# A nanobody against phosphohistidine phosphatase

The target is a phosphohistidine phosphatase from Hyphomicrobiales.

Target sequence: MRRLLLLRHAKTEPAAPTLEDRTRALIERGRKDAGKIGAYMETHALVPDRVVLSPAKRVQETWKYMASAFKRAPGATTSEQIYAATPHDVLAVILGTPAPAHSLLIVGHNPSLHEVALMLVASGDIDAREMLREKLPTAGLVIIDFAFDDWSKVHPQCGRLERFITPKTLEVGTR

Starting nanobody, numbered sequentially along the chain: EVQLVESGGGLVQAGGSLRLSCVASGITIENAALAWYRQPPGNERDWVATILGDLLWYADSVKGRFTVSRDNAKNTLYLQMNSLEPEDTATYYCWDVLRDIWGQGTLVTVSS

Modelled complex:
């Protein structure tokens, strides 16, 4: 079994003509959401073996706040390939993942992350799959399980949506 | 409106070949994620092959016998099927993965 975790970066300041896109930072809500997703992952044994990040500040900050919730945070690799990526670019990162990594987290951007999630998922809870088809929000976490032991075997429609977690779904479940 | 129209199915003897076509309209197939599926009589649809850019994937049951290609000028996806076996008998569908759009299907019958 191999586990793919796809995370869209958390909420940022709006785009502005005077801001370079790469430097856009998280806002307070985005930092809190990243922390909530990180805490969820720690308590549910979802800390990944391997992490690949976009170079964008919003992704680097999402990882920073998320990883602060981990007892033992894995190292992360930054890949330019994930910034302004096509679905093909994201899939290439997945396919090239070393076999010893049983789980892979990619933190990146829409539309490519959302499109890859939709391409890979063929089964799973109907309601979760419909939510995912509608939207992958900021700090949305998609978990896809594959029934093989080699990342090079990943192809469209080979994955099961194991769960789909968003800041909103965590708020409903928190008491 | 996006439409996918399959053609090229028919009756063929075991060991024979067919080429299926899927003509797309309303999209440009060059960068689309497109797949072939087949539904044997009385069974569920099975994945056959997928293309995205220069990435190609095949089901184990068809590797080495089937080849996917496209002609961007004709906006057409192809499935070349060689060394056909009776187990390949099915209705073949093309599918736009992201848009969730299916063609009507084309029937392939492989006689022993």
């Amino acid at each position: 079994m191999r586990r793919l975790l796809l995370l869209r970066h958390a909420k940022t300041e709006p785009a502005a003509p005077t801001l370079e896109d790469r430097t856009r930072a998280l806002i307070e809500r985005g930092r809190k959401d990243a922390g909530k997703i990180g805490a969820y992952m720690e308590t549910h044994a979802l800390v990944p073996d391997r992490v690949v990040l976009s170079p964008a500040k919003r992704v680097q900050e999402t990882w920073k706040y998320m990883a602060s919730a981990f007892k033992r945070a894995p190292g992360a690799t930054t890949s330019e390939q994930i910034y302004a990526a096509t679905p093909h670019d994201v899939l290439a990162v997945i396919l090239g993942t070393p076999a010893p990594a049983h789980s892979l987290l990619i933190v990146g951007h829409n539309p490519s992350l959302h499109e890859v999630a939709l391409m890979l998922v063929a089964s799973g809870d109907i309601d979760a799959r419909e939510m995912l088809r509608e939207k992958l929000p900021t700090a949305g976490l998609v978990i896809i399980d594959f029934a093989f032991d080699d990342w090079s075997k990943v192809h469209p429609q080979c994955g099961r949506l194991e769960r789909f977690i968003t800041p909103k779904t965590l708020e409903v479940g928190t008491r | 409106e996006v439409q996918l129209v399959e053609s090229g199915g028919g009756l063929v003897q075991a060991g024979g070949s067919l080429r299926l076509s899927c003509v797309a309209s309303g999209i440009t197939i060059e960068n689309a994620a497109l797949a072939w599926y087949r539904q044997p009589p009385g069974n569920e649809r099975d994945w056959v092959a997928t293309i995205l850019g220069d990435l190609l994937w095949y089901a184990d049951s068809v590797k080495g016998r089937f080849t996917v290609s496209r002609d961007n000028a004709k906006n057409t996806l192809y499935l070349q099927m060689n060394s056909l076996e009776p187990e390949d008998t099915a209705t073949y569908y093309c599918w736009d993965v992201l848009r969730d759009i299916w063609g009507q299907g084309t029937l392939v019958t492989v006689s022993s």

All structures and binding outcomes here come from computation, and none has been measured.

## The target's 154–157 loop and Met119

Replacing the binder's tryptophan 57 with methionine, in CDR2, makes for a worse predicted binder. Trp57 lies against the target's Leu91, His155 and Pro156 and hydrogen-bonds to the backbone of Val154, linking a helix to a loop. The mutant has no reliable modelled pose, so its contacts are unknown, but methionine lacks both the broad ring and its hydrogen-bond donor. The starting sequence remains the working design, the best so far and the basis for the next mutant.

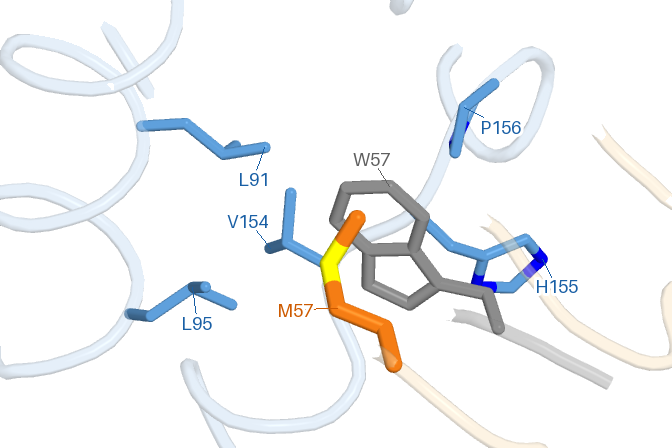
Tryptophan 57 to methionine, with the old side chain in gray, the new one in orange, and target residues including Leu91, Val154, His155 and Pro156 in blue. Only one of the repeated predictions is pictured each time, with dashes for its possible hydrogen bonds; the text goes by what most predictions agree on, which may be fewer bonds.

Next to the working design, the mutant taking alanine 33 to serine in CDR1 is predicted to bind worse. Ala33 rests on the target's Met119, and the serine version cannot be placed with confidence. A hydroxyl may be a poor neighbour for that nonpolar side chain, which offers little in return for lost water. Alanine stays.

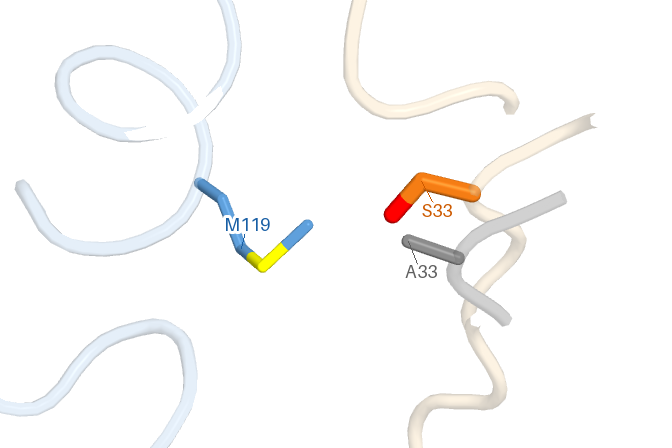
Alanine 33 to serine, beside the target's Met119.

With threonine 50 to glutamate in CDR2, predicted engagement with the target falls sharply. Thr50 sits against the target's Pro156, and no dependable pose emerges for the mutant. Glutamate probably brings too much length and an unpaired charge to a spot facing a proline ring. Threonine is kept.

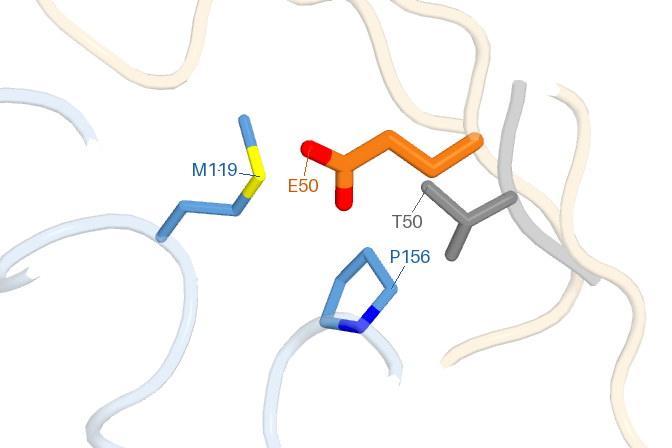
Threonine 50 to glutamate, with the target's Met119 and Pro156.

## The helical surface around His88 and Glu115

Two CDR2 replacements together, aspartate 54 to glycine and leucine 55 to valine, yield a much worse binder in the prediction. Both original residues meet the target's His88, Asp54 through a hydrogen bond and Leu55 through nonpolar contact. Glycine cannot make that side-chain bond, and valine has less reach than leucine. The mutant's placement is uncertain and either change could be responsible. Neither is adopted.

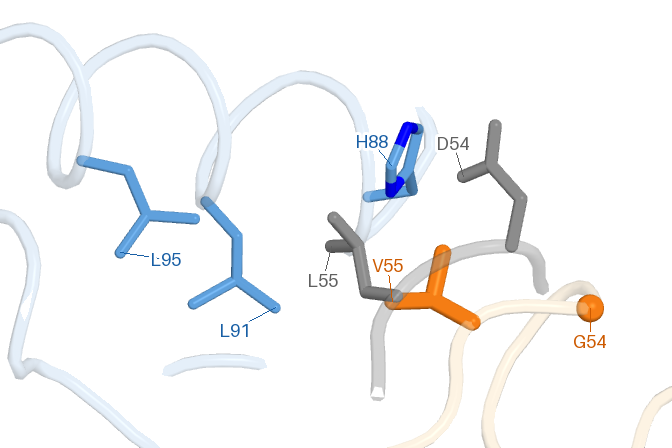
Aspartate 54 to glycine and leucine 55 to valine, near the target's His88, Leu91 and Leu95.

The mutant combining leucine 55 to phenylalanine with leucine 98 to phenylalanine is expected to bind about as well as the working design. In CDR2, Phe55 extends beyond the target's His88 to Leu91, Ala92 and Leu95. In CDR3, Phe98 holds on to the target's Glu115 and Met119 but trades Leu118 for Pro87. Meanwhile, the binder's Ala33 loses Met119 and its Trp95 loses Gln157. The gains and losses may cancel, and the working design is unchanged.

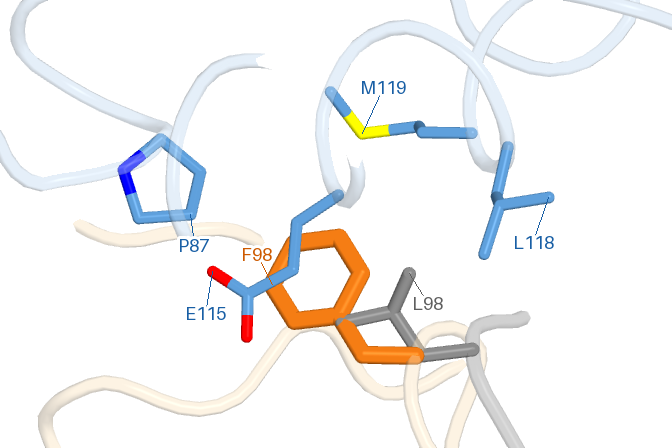
Leucine 98 to phenylalanine, among the target's Pro87, Glu115, Leu118 and Met119.

When CDR2 takes leucine 52 to histidine, leucine 55 to asparagine and tryptophan 57 to serine, modelled engagement fades greatly. The original side chains cover the target's Met119, His88, Leu91, His155 and Pro156, and Trp57 also bonds to the Val154 backbone. All three replacements are more polar, and the mutant finds no convincing pose. Lost hydrophobic cover is a plausible cause, though it cannot be assigned to one position. The set is dropped.

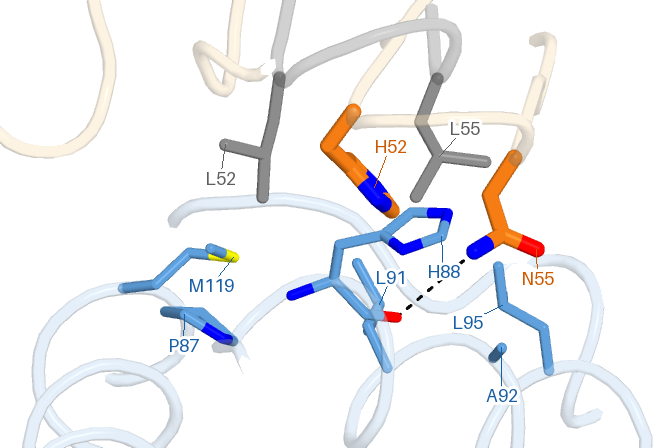
Leucine 52 to histidine and leucine 55 to asparagine, with target residues including His88, Leu91 and Met119.

Changing leucine 98 to lysine in CDR3 gives a far poorer predicted binder. Leu98 nestles among the target's Glu115, Leu118 and Met119. The glutamate might look like a partner for lysine, but the mutant has no trustworthy pose to show such a pairing. This site seems to be mainly a hydrophobic one, where burying a charge is costly. Leucine stays.

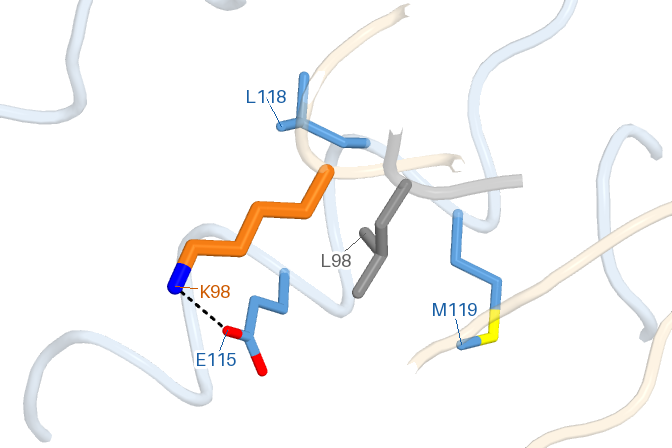
Leucine 98 to lysine, facing the target's Glu115, Leu118 and Met119.

Compared with the working design, the mutant with leucine 55 to phenylalanine, leucine 98 to methionine and aspartate 100 to glutamate is predicted to bind better. Phe55 again spreads over the target's His88, Leu91, Ala92 and Leu95, while flexible Met98 preserves leucine's contacts with Glu115, Leu118 and Met119. Further along CDR3, Asp100 only grazes the target's Arg133, whereas the longer Glu100 forms a salt bridge with it. Each change is chemically reasonable, but none is tested alone here. All three enter the working design.

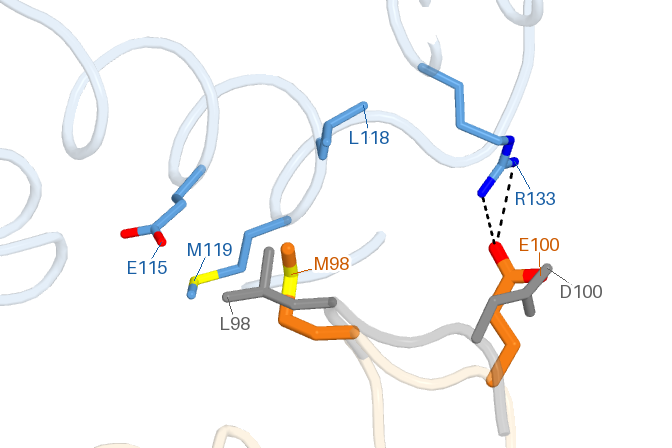
Leucine 98 to methionine and aspartate 100 to glutamate, with the target's Glu115, Leu118, Met119 and Arg133.

## Between the target's loop and helices

With tryptophan 57 to arginine, the binder's computed hold on the target weakens greatly. In the working design, Trp57 lies on the target's His155 and Pro156 and bonds to the Val154 backbone. Arginine can donate hydrogen bonds too, yet the mutant's pose is unreliable. Taken with the methionine result, this suggests that the site needs the large, rigid ring, and that neither a nonpolar chain nor a donor alone is enough. Trp57 is retained.

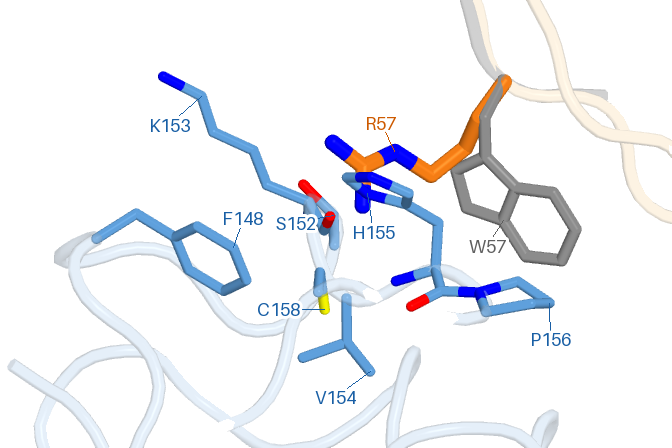
Tryptophan 57 to arginine, laid onto the earlier design's pose, with target residues including Val154, His155 and Pro156.

Combining alanine 33 to glycine, phenylalanine 55 to tyrosine and valine 97 to isoleucine makes for a much worse predicted binder. Beforehand, Ala33 just brushes the target's Met119, Phe55 covers the patch from His88 to Leu95, and Val97 in CDR3 meets Met119 and Pro156. The mutant cannot be positioned reliably. Glycine may loosen CDR1, or the tyrosine hydroxyl may sit badly on a largely nonpolar patch, but the three effects cannot be separated. None is carried forward.

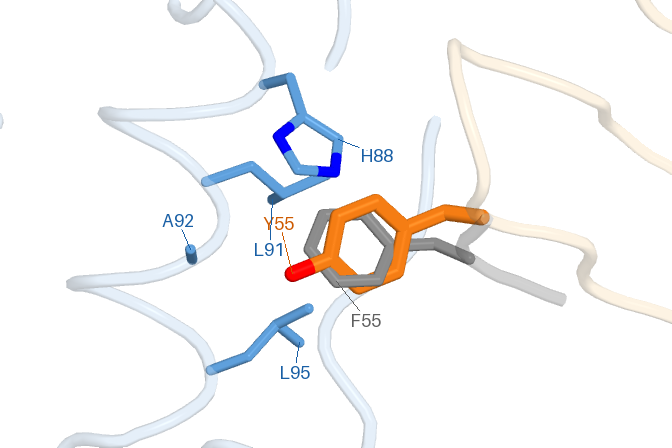
Phenylalanine 55 to tyrosine, against the target's His88, Leu91, Ala92 and Leu95.

Set beside the working design, the leucine 52 to tyrosine mutant is modelled to bind far better. Leu52 reaches only the target's Met119. Tyr52 keeps that contact, adds Pro87, His88 and Leu91, and hydrogen-bonds to the His88 backbone. This single CDR2 replacement earns the credit, probably because the ring spans two helical stretches while the side chain's polar tip finds a partner. Tyr52 joins the working design.

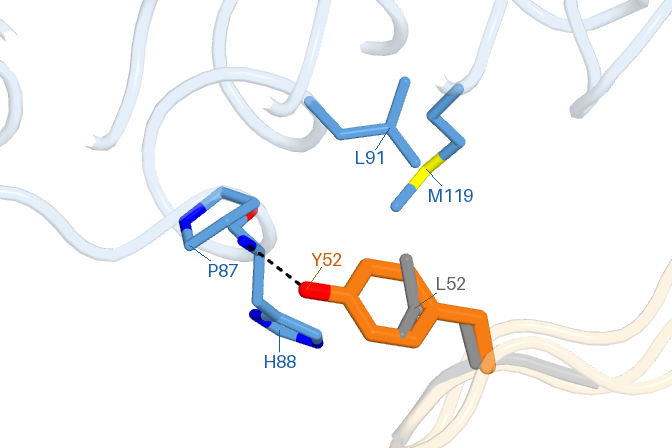
Leucine 52 to tyrosine, with the target's Pro87, His88, Leu91 and Met119.

With alanine 33 to valine and valine 97 to isoleucine, predicted engagement strengthens. Where Ala33 scarcely reaches the target's Met119, Val33 sits against both Met119 and Pro156. Ile97 gives up Val97's contacts with those same residues and keeps only Gln157. CDR1 thus appears to take over a surface from CDR3, perhaps filling it more snugly, although the credit belongs to the pair. Both are kept, so Ile97 is acceptable in this setting despite its presence in the earlier triple mutant.

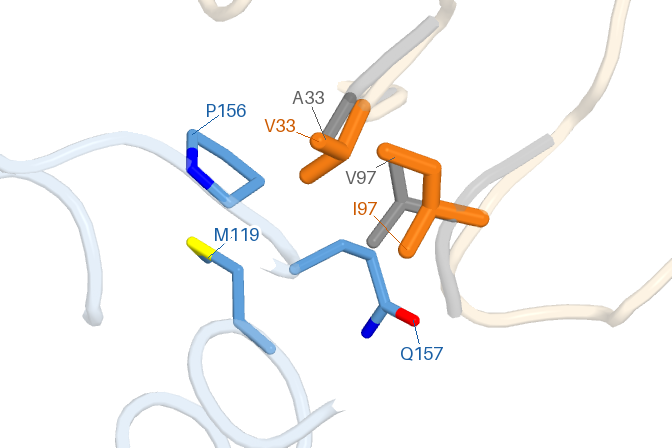
Alanine 33 to valine and valine 97 to isoleucine, around the target's Met119, Pro156 and Gln157.

## Around Met119

Taking tyrosine 52, phenylalanine 55 and methionine 98 all back to leucine produces a far worse binder in the model. Leu52 retains only the target's Met119, with no backbone hydrogen bond, and Leu55 meets His88 and Leu91 but misses Ala92 and Leu95. Leu98 has the same partners as methionine, and the binder's Ile97 picks up Met119. The lost contacts belong to the two aromatic rings, and the earlier single replacement at 52 suggests that tyrosine accounts for much of the drop. The working design stands.

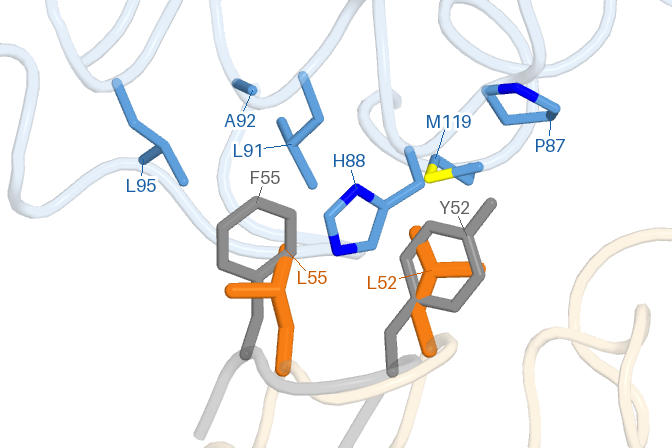
Tyrosine 52 to leucine and phenylalanine 55 to leucine, with the target's Pro87, His88, Leu91, Ala92, Leu95 and Met119.

Relative to the working design, the isoleucine 97 to leucine mutant is expected to bind worse. Leu97 keeps the contact with the target's Gln157 and adds Met119, so the contacts do not explain the result. Branching close to the backbone, which isoleucine and valine share, may help to shape CDR3, but that is conjecture. Isoleucine stays.

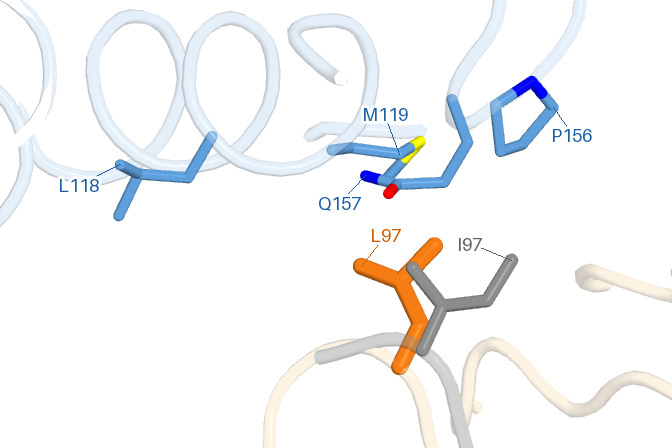
Isoleucine 97 to leucine, near the target's Leu118, Met119, Pro156 and Gln157.

With tyrosine 52 to threonine and methionine 98 to valine, modelled engagement drops steeply. Thr52 only skims the target residues that tyrosine covers and loses the His88 backbone bond. Val98 keeps the target's Glu115 and makes a backbone hydrogen bond to Arg133, but leaves Leu118 and Met119. The binder's Glu100 also gains packing against Arg133, while Val33 loses Pro156, Trp47 loses His155, and Asp54 loses its bond to His88. The two shorter side chains seem to leave the centre underfilled and unsettle its neighbours. Neither is adopted.

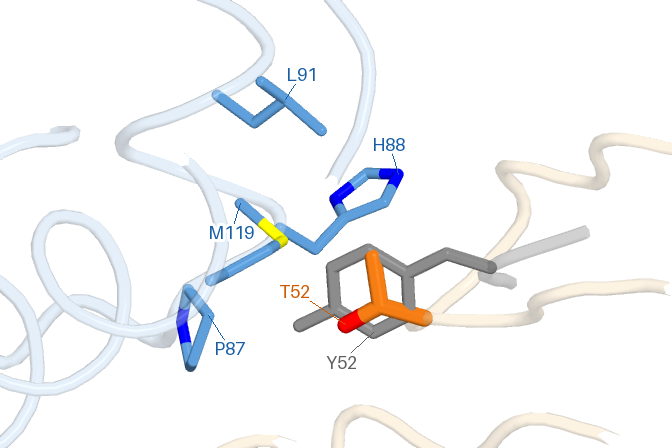
Tyrosine 52 to threonine, with the target's Pro87, His88, Leu91 and Met119.

## The complete interface

The best design carries Val33, Tyr52, Phe55, Ile97, Met98 and Glu100. It is predicted to bind far better than the starting nanobody, and its interface is modelled with confidence.

Final sequence: EVQLVESGGGLVQAGGSLRLSCVASGITIENAVLAWYRQPPGNERDWVATIYGDFLWYADSVKGRFTVSRDNAKNTLYLQMNSLEPEDTATYYCWDIMREIWGQGTLVTVSS

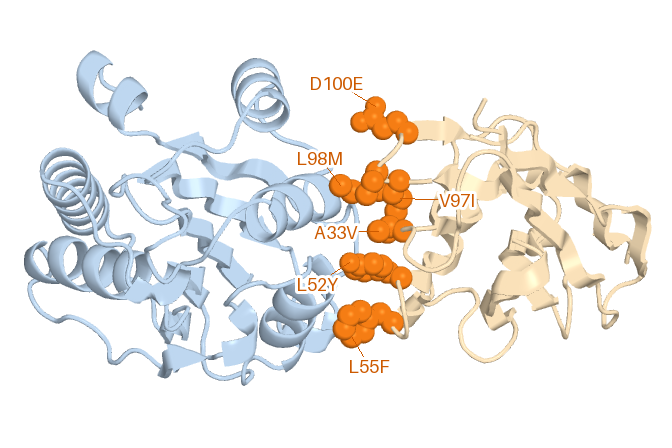
The whole final complex, with the target in pale blue, the binder in pale orange, and side chains that differ from the start as orange spheres.

The predictions favor a mostly hydrophobic face led by three aromatic residues in CDR2. Tyrosine at 52 bridges the target's Pro87, His88, Leu91 and Met119 and bonds to the His88 backbone. Tryptophan at 57 joins Leu91 to His155 and Pro156 and bonds to the Val154 backbone. Phenylalanine at 55 covers His88, Leu91, Ala92 and Leu95, though its support comes only from combined replacements.

Around these, the models favor a compact nonpolar residue such as valine at 33, against the target's Met119 and Pro156, and methionine or leucine at 98, against Glu115, Leu118 and Met119. At 97, beside Gln157, isoleucine is preferred to leucine. Thr50 on Pro156 and Asp54 bonded to His88 are worth keeping, as are the untested Trp47 on His155 and Trp95 on Gln157. The Glu100 salt bridge to Arg133 is less certain, since it is not among the final design's contacts.

The predictions argue against glutamate at 50, lysine at 98, serine at 33, giving up the tryptophan at 57, and shortening the side chain at 52. Polar groups appear most useful here when they have a definite partner, as on His88 and the exposed backbone of Val154.